# Minibinder edits against S-adenosylmethionine decarboxylase proenzyme

The target is bacterial S-adenosylmethionine decarboxylase proenzyme, possibly a single domain of it.

Target sequence: MDALGAHLLLELKECDAELLNDLDCVREVLMRAANESGATVVGDTFYKFQPIGVTGIVAIAESHIGIHTWPEYSYAAADIFTCGESLRPYRAAEMIIQGLRCGEPSITEIKRGIVVPRTVAVGLR

Starting binder: SSSILSREEFEAFLKAFFEGHIDDKFKELLLRLFEENGGNFDDFLDSFADQFGFPPAFLREMRAARAS

Folding the sequences together gives this model.
């Protein structure tokens, strides 16, 4: 059964804590990851917690790449949701792992949209 | 307290909260989500959180910023 998309859940342990607490660095890593996945970036937003931590989202078409950092634990949680077979979500994951200098990464893939194709769609195109 | 904001009030909130770390296209995405929720900030925030899986600490920051 084919899936309409893939959702990668990244557990990023033993990252560079200074990078995890740097909003601009985290943003650059996610933007590069989105580009390397072959996706078109349609927007982004990032928030810096005081005194520590970053949350960010890069929107790609009808998908996203998100991250939440806990520099105090050298840890980040990221997710990559892609739609379409031409995208490369594992390449994006690799760019995030490398960009944050993650020493102990873990990836879980969840297939999304495991359904039979609709034969009658509104506005057959 | 009023959960209903005008479009202008919501845009001002986004600008203040994200301190320029939100591009225009993502702002438009949030405006659409806000309008889909009838201009209700709490409903918008719940939808935003559901769509992107924010940690509770982030949601608390947004609610606190709205209340101030």
């Amino acid at each position: 059964m084919d899936a309409l998309g893939a959702h990668l859940l990244l557990e990023l342990k033993e990252c560079d804590a200074e990078l995890l607490n740097d909003l601009d660095c985290v943003r650059e890593v996610l933007m590069r990851a989105a580009n390397e996945s072959g996706a078109t970036v349609v927007g982004d937003t990032f928030y810096k917690f005081q005194p520590i931590g970053v949350t960010g989202i890069v929107a790609i078409a009808e998908s996203h790449i998100g991250i939440h950092t806990w520099p105090e634990y050298s840890y980040a949680a990221a997710d990559i949701f892609t739609c379409g077979e031409s995208l490369r979500p594992y390449r994006a994951a690799e760019m995030i792992i490398q960009g944050l200098r993650c020493g102990e990464p873990s990836i879980t893939e969840i297939k999304r949209g495991i359904v039979v194709p609709r034969t009658v769609a509104v506005g057959l195109r | 307290s009023s959960s209903i904001l005008s479009r202008e009030e919501f845009e001002a909130f986004l600008k203040a909260f994200f301190e320029g770390h939100i591009d225009d296209k993502f702002k438009e995405l949030l405006l659409r989500l806000f309008e889909e929720n009838g201009g209700n900030f709490d409903d918008f925030l719940d939808s935003f959180a559901d769509q992107f899986g924010f940690p509770p600490a982030f949601l608390r920051e947004m609610r606190a910023a709205r209340a101030s």

All structures and binding effects here are computed predictions rather than laboratory measurements.

## Helix 4 and the loop after helix 1

The first mutant is F58A, in binder helix 4, where the phenylalanine rests against target Y47, F49 and T55. Predicted binding is weaker than for the starting design, which remains the parent. The model cannot place the mutant reliably, probably because a methyl group leaves this largely aromatic patch uncovered.

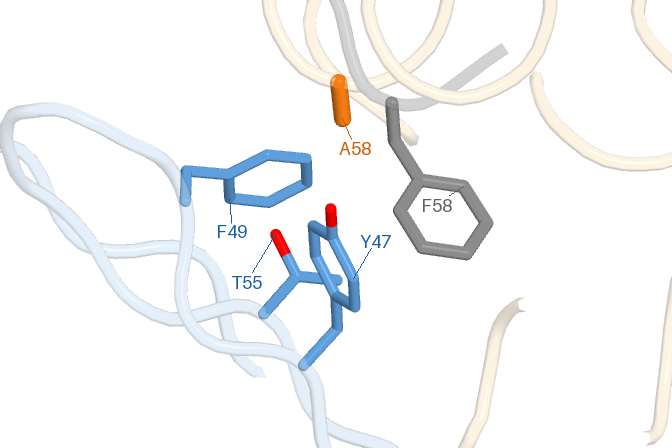
Binder F58A beside target Y47, F49 and T55, with the old side chain gray, the new one orange and target residues blue. The close-ups each come from a single predicted structure, whose polar contacts are dashed; the text follows the consensus of the predictions, so the two can differ.

In D23H+A57S, the binder's loop residue D23 touches target G43 and hydrogen-bonds to the backbone of target D44, close to its like charge; A57 in helix 4 only grazes target F49. The pair is predicted to be very harmful, and no dependable pose emerges. Histidine may be too bulky beside the target strand.

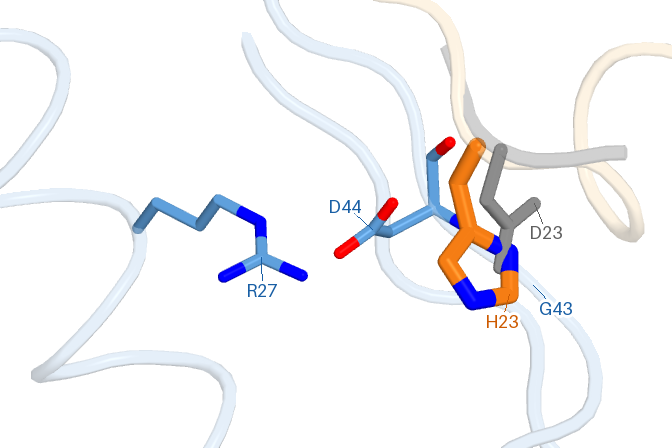
Binder D23H, laid onto the parent's pose, near target R27, G43 and D44.

E61F replaces a helix 4 glutamate that hydrogen-bonds to target Y47 and lies against both it and target F49. By the model, this mutant is less likely to bind. Its placement is uncertain, but phenylalanine cannot accept that hydrogen bond, a plausible cost.

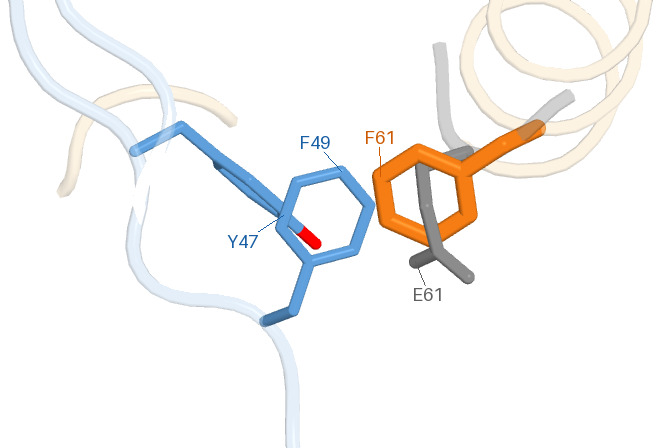
Binder E61F, overlaid on the parent's pose, with target Y47 and F49.

D23H+K25S combines the histidine at the target's G43 and D44 with an edit to K25, which leans on target V42 from helix 2. Predicted binding is much weaker, with no settled pose. Histidine 23 is common to both large losses, making it the suspect, though it is not tested alone.

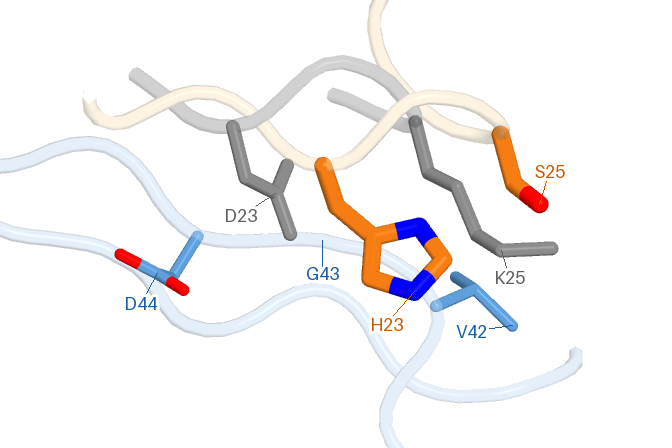
Binder D23H+K25S with target V42, G43 and D44.

## The hydrophobic face and its flanking loops

I22L+F52R alters a loop isoleucine on target T45 and a helix 3 phenylalanine on target I57 and H64. The result is predicted to be strongly deleterious, and the binding mode is unresolved. Burying a charge against target I57 could be costly, as could the changed branching at binder position 22.

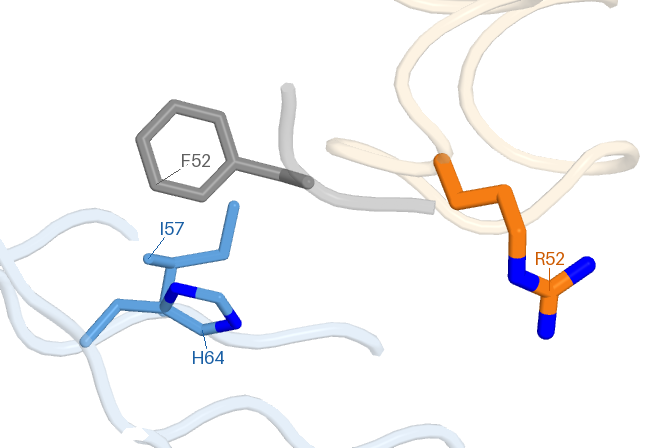
Binder F52R, superimposed on the parent's pose, with target I57 and H64.

F18A+F26W edits two rings: F18 in helix 1 covers target T45 and Y47, while F26 in helix 2 spans target G43, D44, T45, I57 and A59. This mutant is far less likely to bind, by the model, and has no trustworthy pose. Alanine may leave a gap, and tryptophan may crowd the target's sheet.

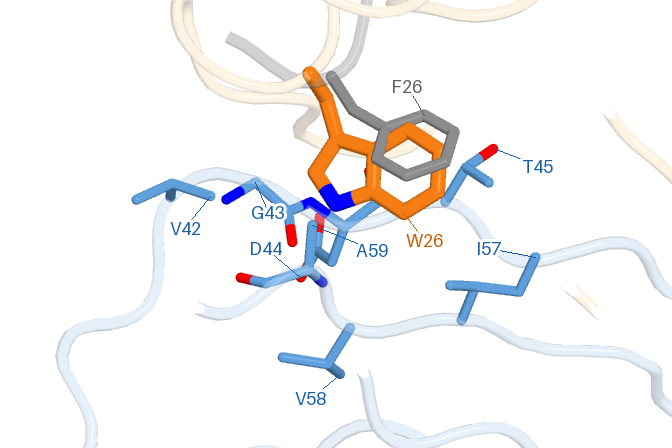
Binder F26W, laid onto the parent's pose, over target V42 to T45 and I57 to A59.

F52Y+F54N changes the ring on target I57 and H64, along with the loop residue F54, which contacts target T55, I57 and H68. Predicted binding is far weaker, and the complex is poorly defined. Replacing a ring with a small polar amide is the more drastic edit and the likelier cause.

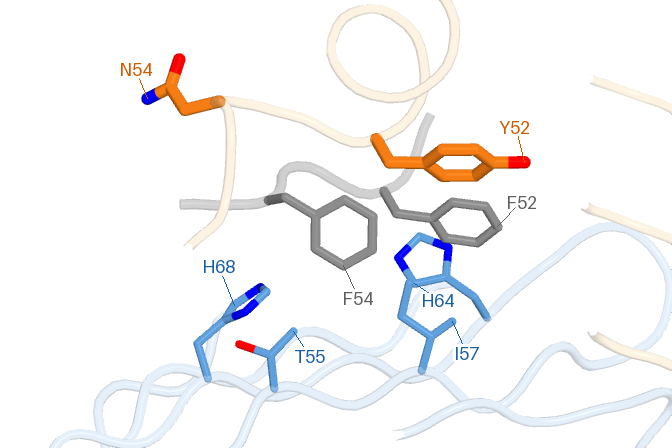
Binder F52Y+F54N, overlaid on the parent's pose, with target T55, I57, H64 and H68.

D23N+K25R edits the residues facing target V42, G43 and D44. It is predicted to be harmful, again without a reliable pose. Removing the negative charge near target D44 is not enough in this pairing, and the contacts offer no explanation.

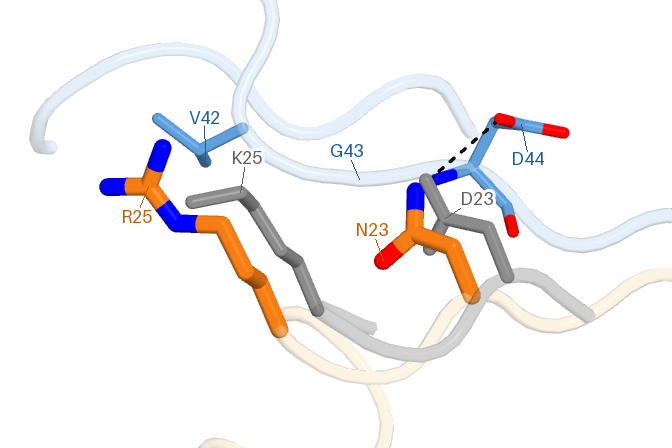
Binder D23N+K25R beside target V42, G43 and D44.

F54I+P55L changes the loop before helix 4, where F54 meets target T55, I57 and H68, and P55 also touches that histidine. The model rates this mutant much less likely to bind and cannot position it with confidence. Both new residues are hydrophobic, so the loss may lie in the ring's shape or proline's hold on the loop.

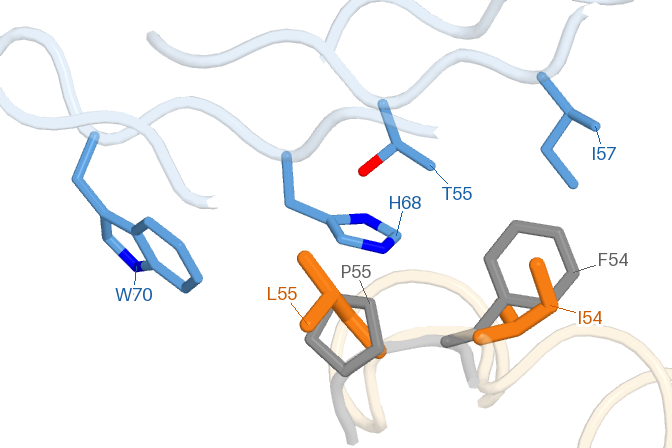
Binder F54I+P55L, laid onto the parent's pose, with target T55, I57, H68 and W70.

## Contacts around target D44, Y47 and W70

D23S+E61D edits two acids, one bonded to the backbone of target D44, the other bonded to target Y47 and touching target F49. The pair is predicted to be beneficial and becomes the parent. Binder S23 keeps the hydrogen bonds while shedding the like charge and the contact with target G43. Binder D61 still bonds to and packs against target Y47, but no longer reaches F49. Relief of repulsion by a small side chain is a plausible reason, though either edit could be responsible.

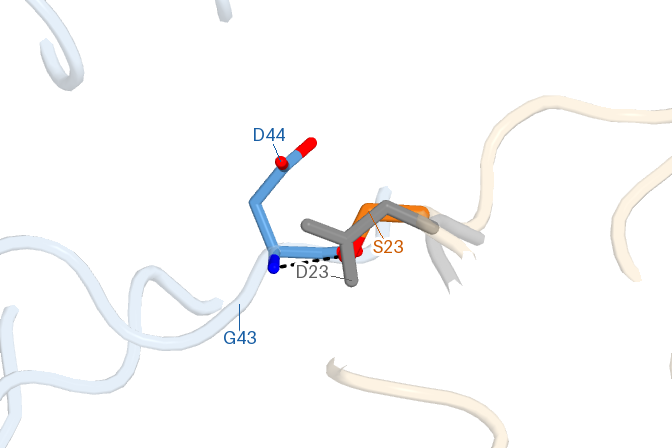
Binder D23S with target G43 and D44.

F17Y+P55T involves a helix 1 ring on target Y47 and the proline, which in this parent touches target H68 and W70. The predicted effect is severely harmful, leaving no clear pose. As with the earlier proline replacement, the loop may lose its shape, but the added hydroxyl at binder position 17 could also interfere.

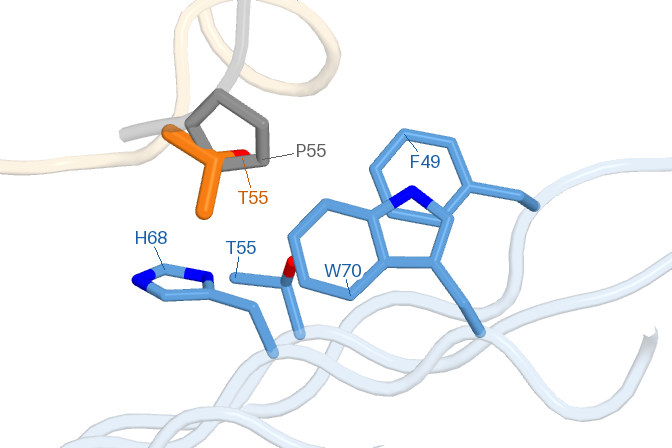
Binder P55T, superimposed on the parent's pose, with target F49, T55, H68 and W70.

A57R+L59V lies in helix 4, where A57 now rests on target F49 and L59 has no lasting target contact. Predicted binding is stronger, and both edits are carried forward. Binder R57 lies against target F49 and W70 and hydrogen-bonds to the backbone of target T69, while V59 makes no steady contact. Arginine's long chain and charged tip suit aromatic rings and backbone oxygens, so it is the likelier contributor.

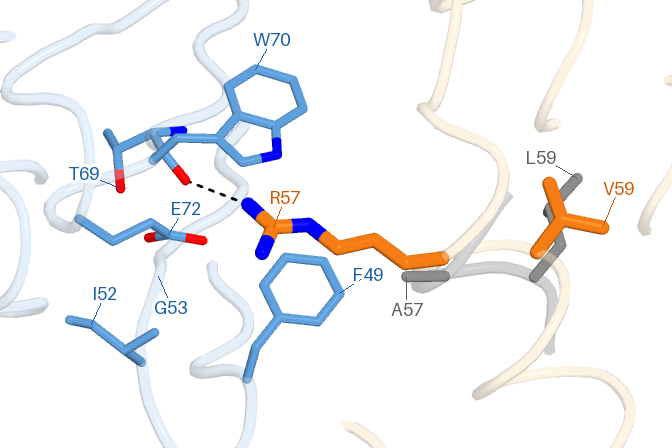
Binder A57R+L59V with target F49, I52, G53, T69, W70 and E72.

## Helix 2 and neighboring positions

F26Y+D61L alters the ring spanning target G43 to T45, I57 and A59, and the aspartate bonded to target Y47. It is predicted to be highly deleterious, and its pose is unreliable. Both edits echo earlier losses: an enlarged ring at binder position 26, and a side chain at 61 that cannot hydrogen-bond.

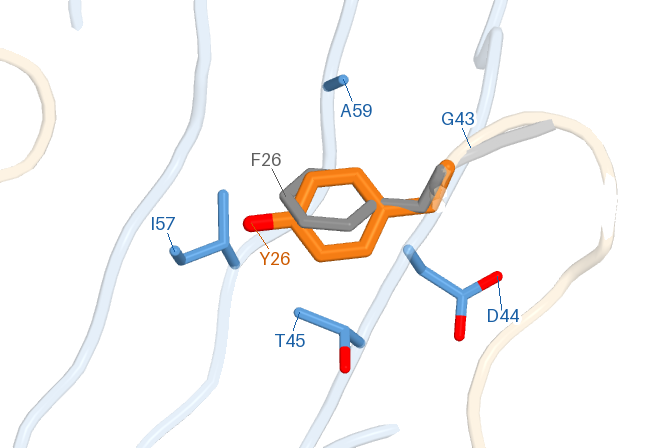
Binder F26Y, overlaid on the parent's pose, with target G43, D44, T45, I57 and A59.

F26M+F52Y edits that same helix 2 ring and the one on target I57 and H64. By the model this mutant is more likely to bind, and it takes over as parent. Binder M26 covers target G43 to T45 but loses I57 and A59 in this model. Binder Y52 keeps the old ring's contacts, and binder L29 gains one with target V42. Flexible methionine may fit the strand more easily, though neither edit is isolated. Tyrosine's acceptance here points to F54N as the trouble in F52Y+F54N.

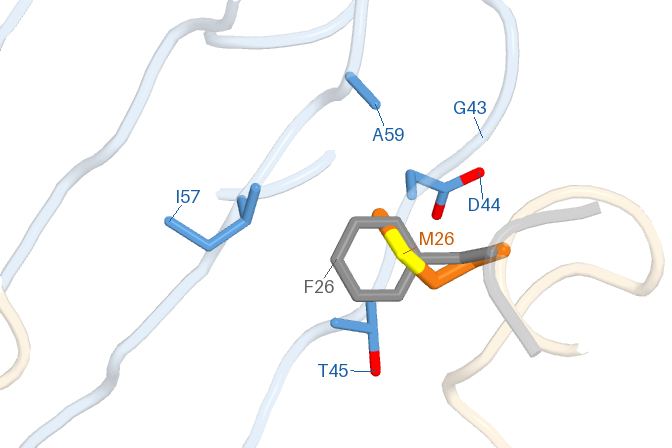
Binder F26M with target G43, D44, T45, I57 and A59.

K25G removes the side chain lying on target V42. The edit is predicted to be helpful and is kept. Glycine only brushes target V42 and G43, and two contacts disappear: binder H21 with target F46, and binder L29 with target V42. The contacts do not explain the gain, although the lysine's packing appears dispensable.

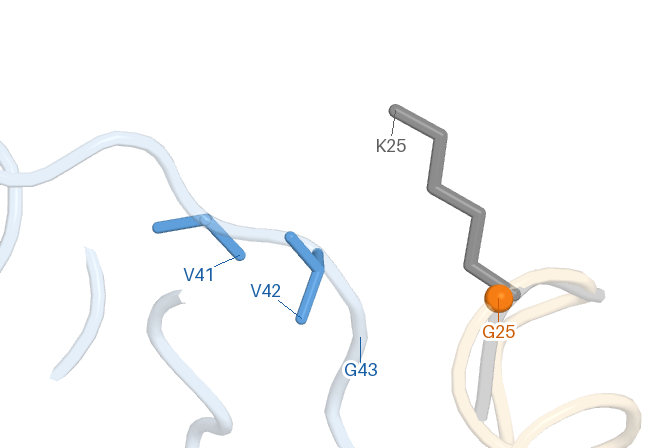
Binder K25G near target V41, V42 and G43.

## The edges of the interface

F17W+R57M changes the helix 1 ring on target Y47 and the arginine that engages target F49, T69 and W70. Predicted binding is much weaker. Binder W17 still meets target Y47, but M57 merely skims target F49. Binder D61 also loses its hold on target Y47, and binder M26 loses a contact with target I57 that the parent has regained. Losing arginine's anchor probably matters, though the larger tryptophan could also shift the interface.

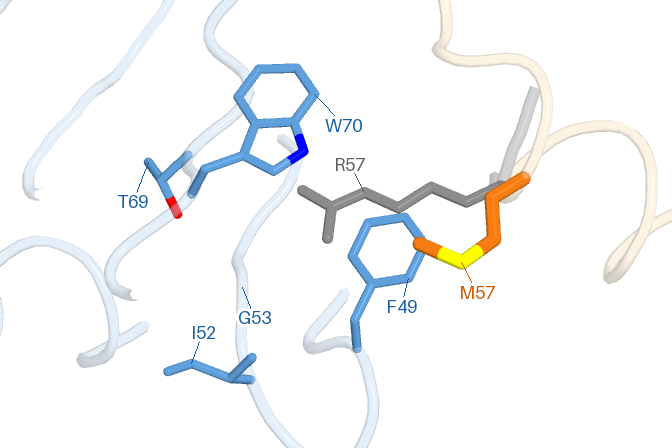
Binder R57M with target F49, I52, G53, T69 and W70.

H21T+I22V sits in the loop after helix 1. Binder H21 touches target L23 and hydrogen-bonds through its backbone to target T45 and F46, while I22 rests on T45. The pair is predicted to be deleterious. Binder V22 keeps its contact, but T21 has only a hydrogen bond to the target F46 backbone, suggesting a looser grip on the strand's edge.

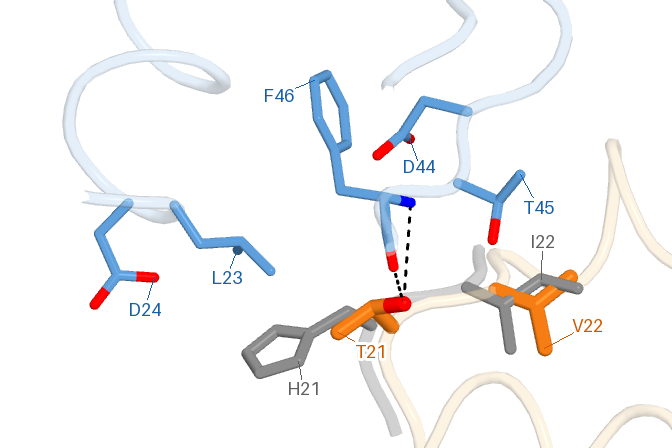
Binder H21T+I22V with target L23, D24, D44, T45 and F46.

S23N+Y52H replaces the serine bonded to the target D44 backbone and the tyrosine on target I57 and H64. The model finds this mutant less likely to bind. Binder N23 adds a contact with target G43 and a further hydrogen bond to D44, while H52 keeps its packing and bonds through its backbone to target H68. Binder H21, F48 and R57 gain contacts too, so contacts do not account for the loss. Histidine may simply be too polar for target I57.

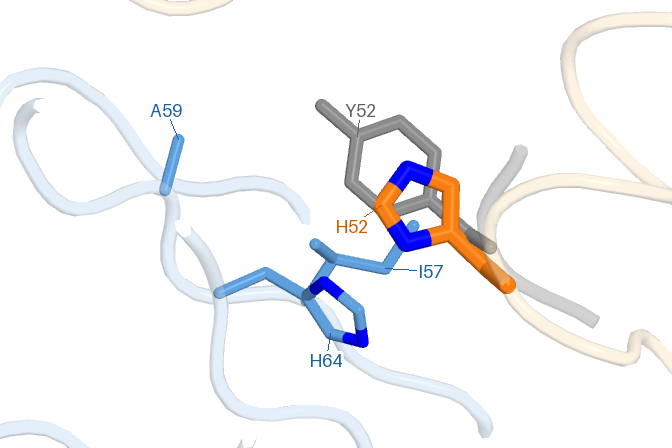
Binder Y52H with target I57, A59 and H64.

## The interface as a whole

The best design is the parent reached with K25G, carrying D23S+K25G+F26M+F52Y+A57R+L59V+E61D. Its interface is confidently modelled, and its predicted binding is far stronger than the starting design's.

Final binder: SSSILSREEFEAFLKAFFEGHISDGMKELLLRLFEENGGNFDDFLDSFADQYGFPPRFVRDMRAARAS

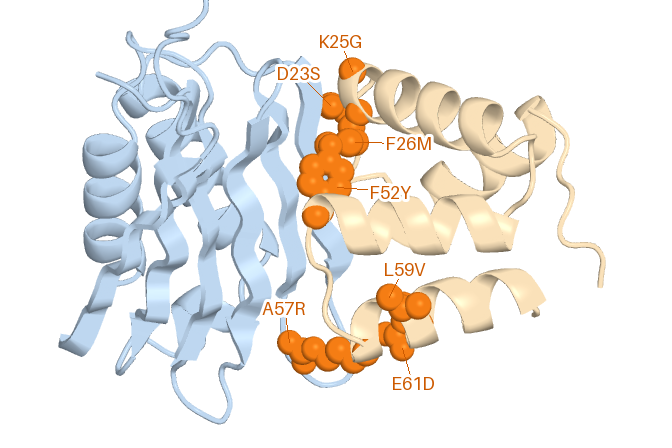
The final complex, with the target pale blue, the binder pale orange and side chains that differ from the start as orange spheres.

The predictions favor a hydrophobic binder face over the target's sheet: F17, F18 and F58 around target Y47, F54 on target T55, I57 and H68, and tyrosine or phenylalanine at binder position 52 on target I57 and H64. Along target G43 to F46, they favor the binder's H21 and I22, a small, uncharged hydrogen-bonding residue at 23, glycine at 25 and flexible methionine at 26. At the other end, they favor binder P55 against target H68 and W70, arginine at 57 reaching target F49, T69 and W70, and an acid at 61 bonded to target Y47.

The clearest things to avoid in the binder, by the model, are alanine at 58 and a hydrophobic residue at 61. Paired edits also argue, less directly, against histidine or asparagine at 23, larger rings at 17 or 26, arginine or histidine at 52, and replacing F54, P55 or R57.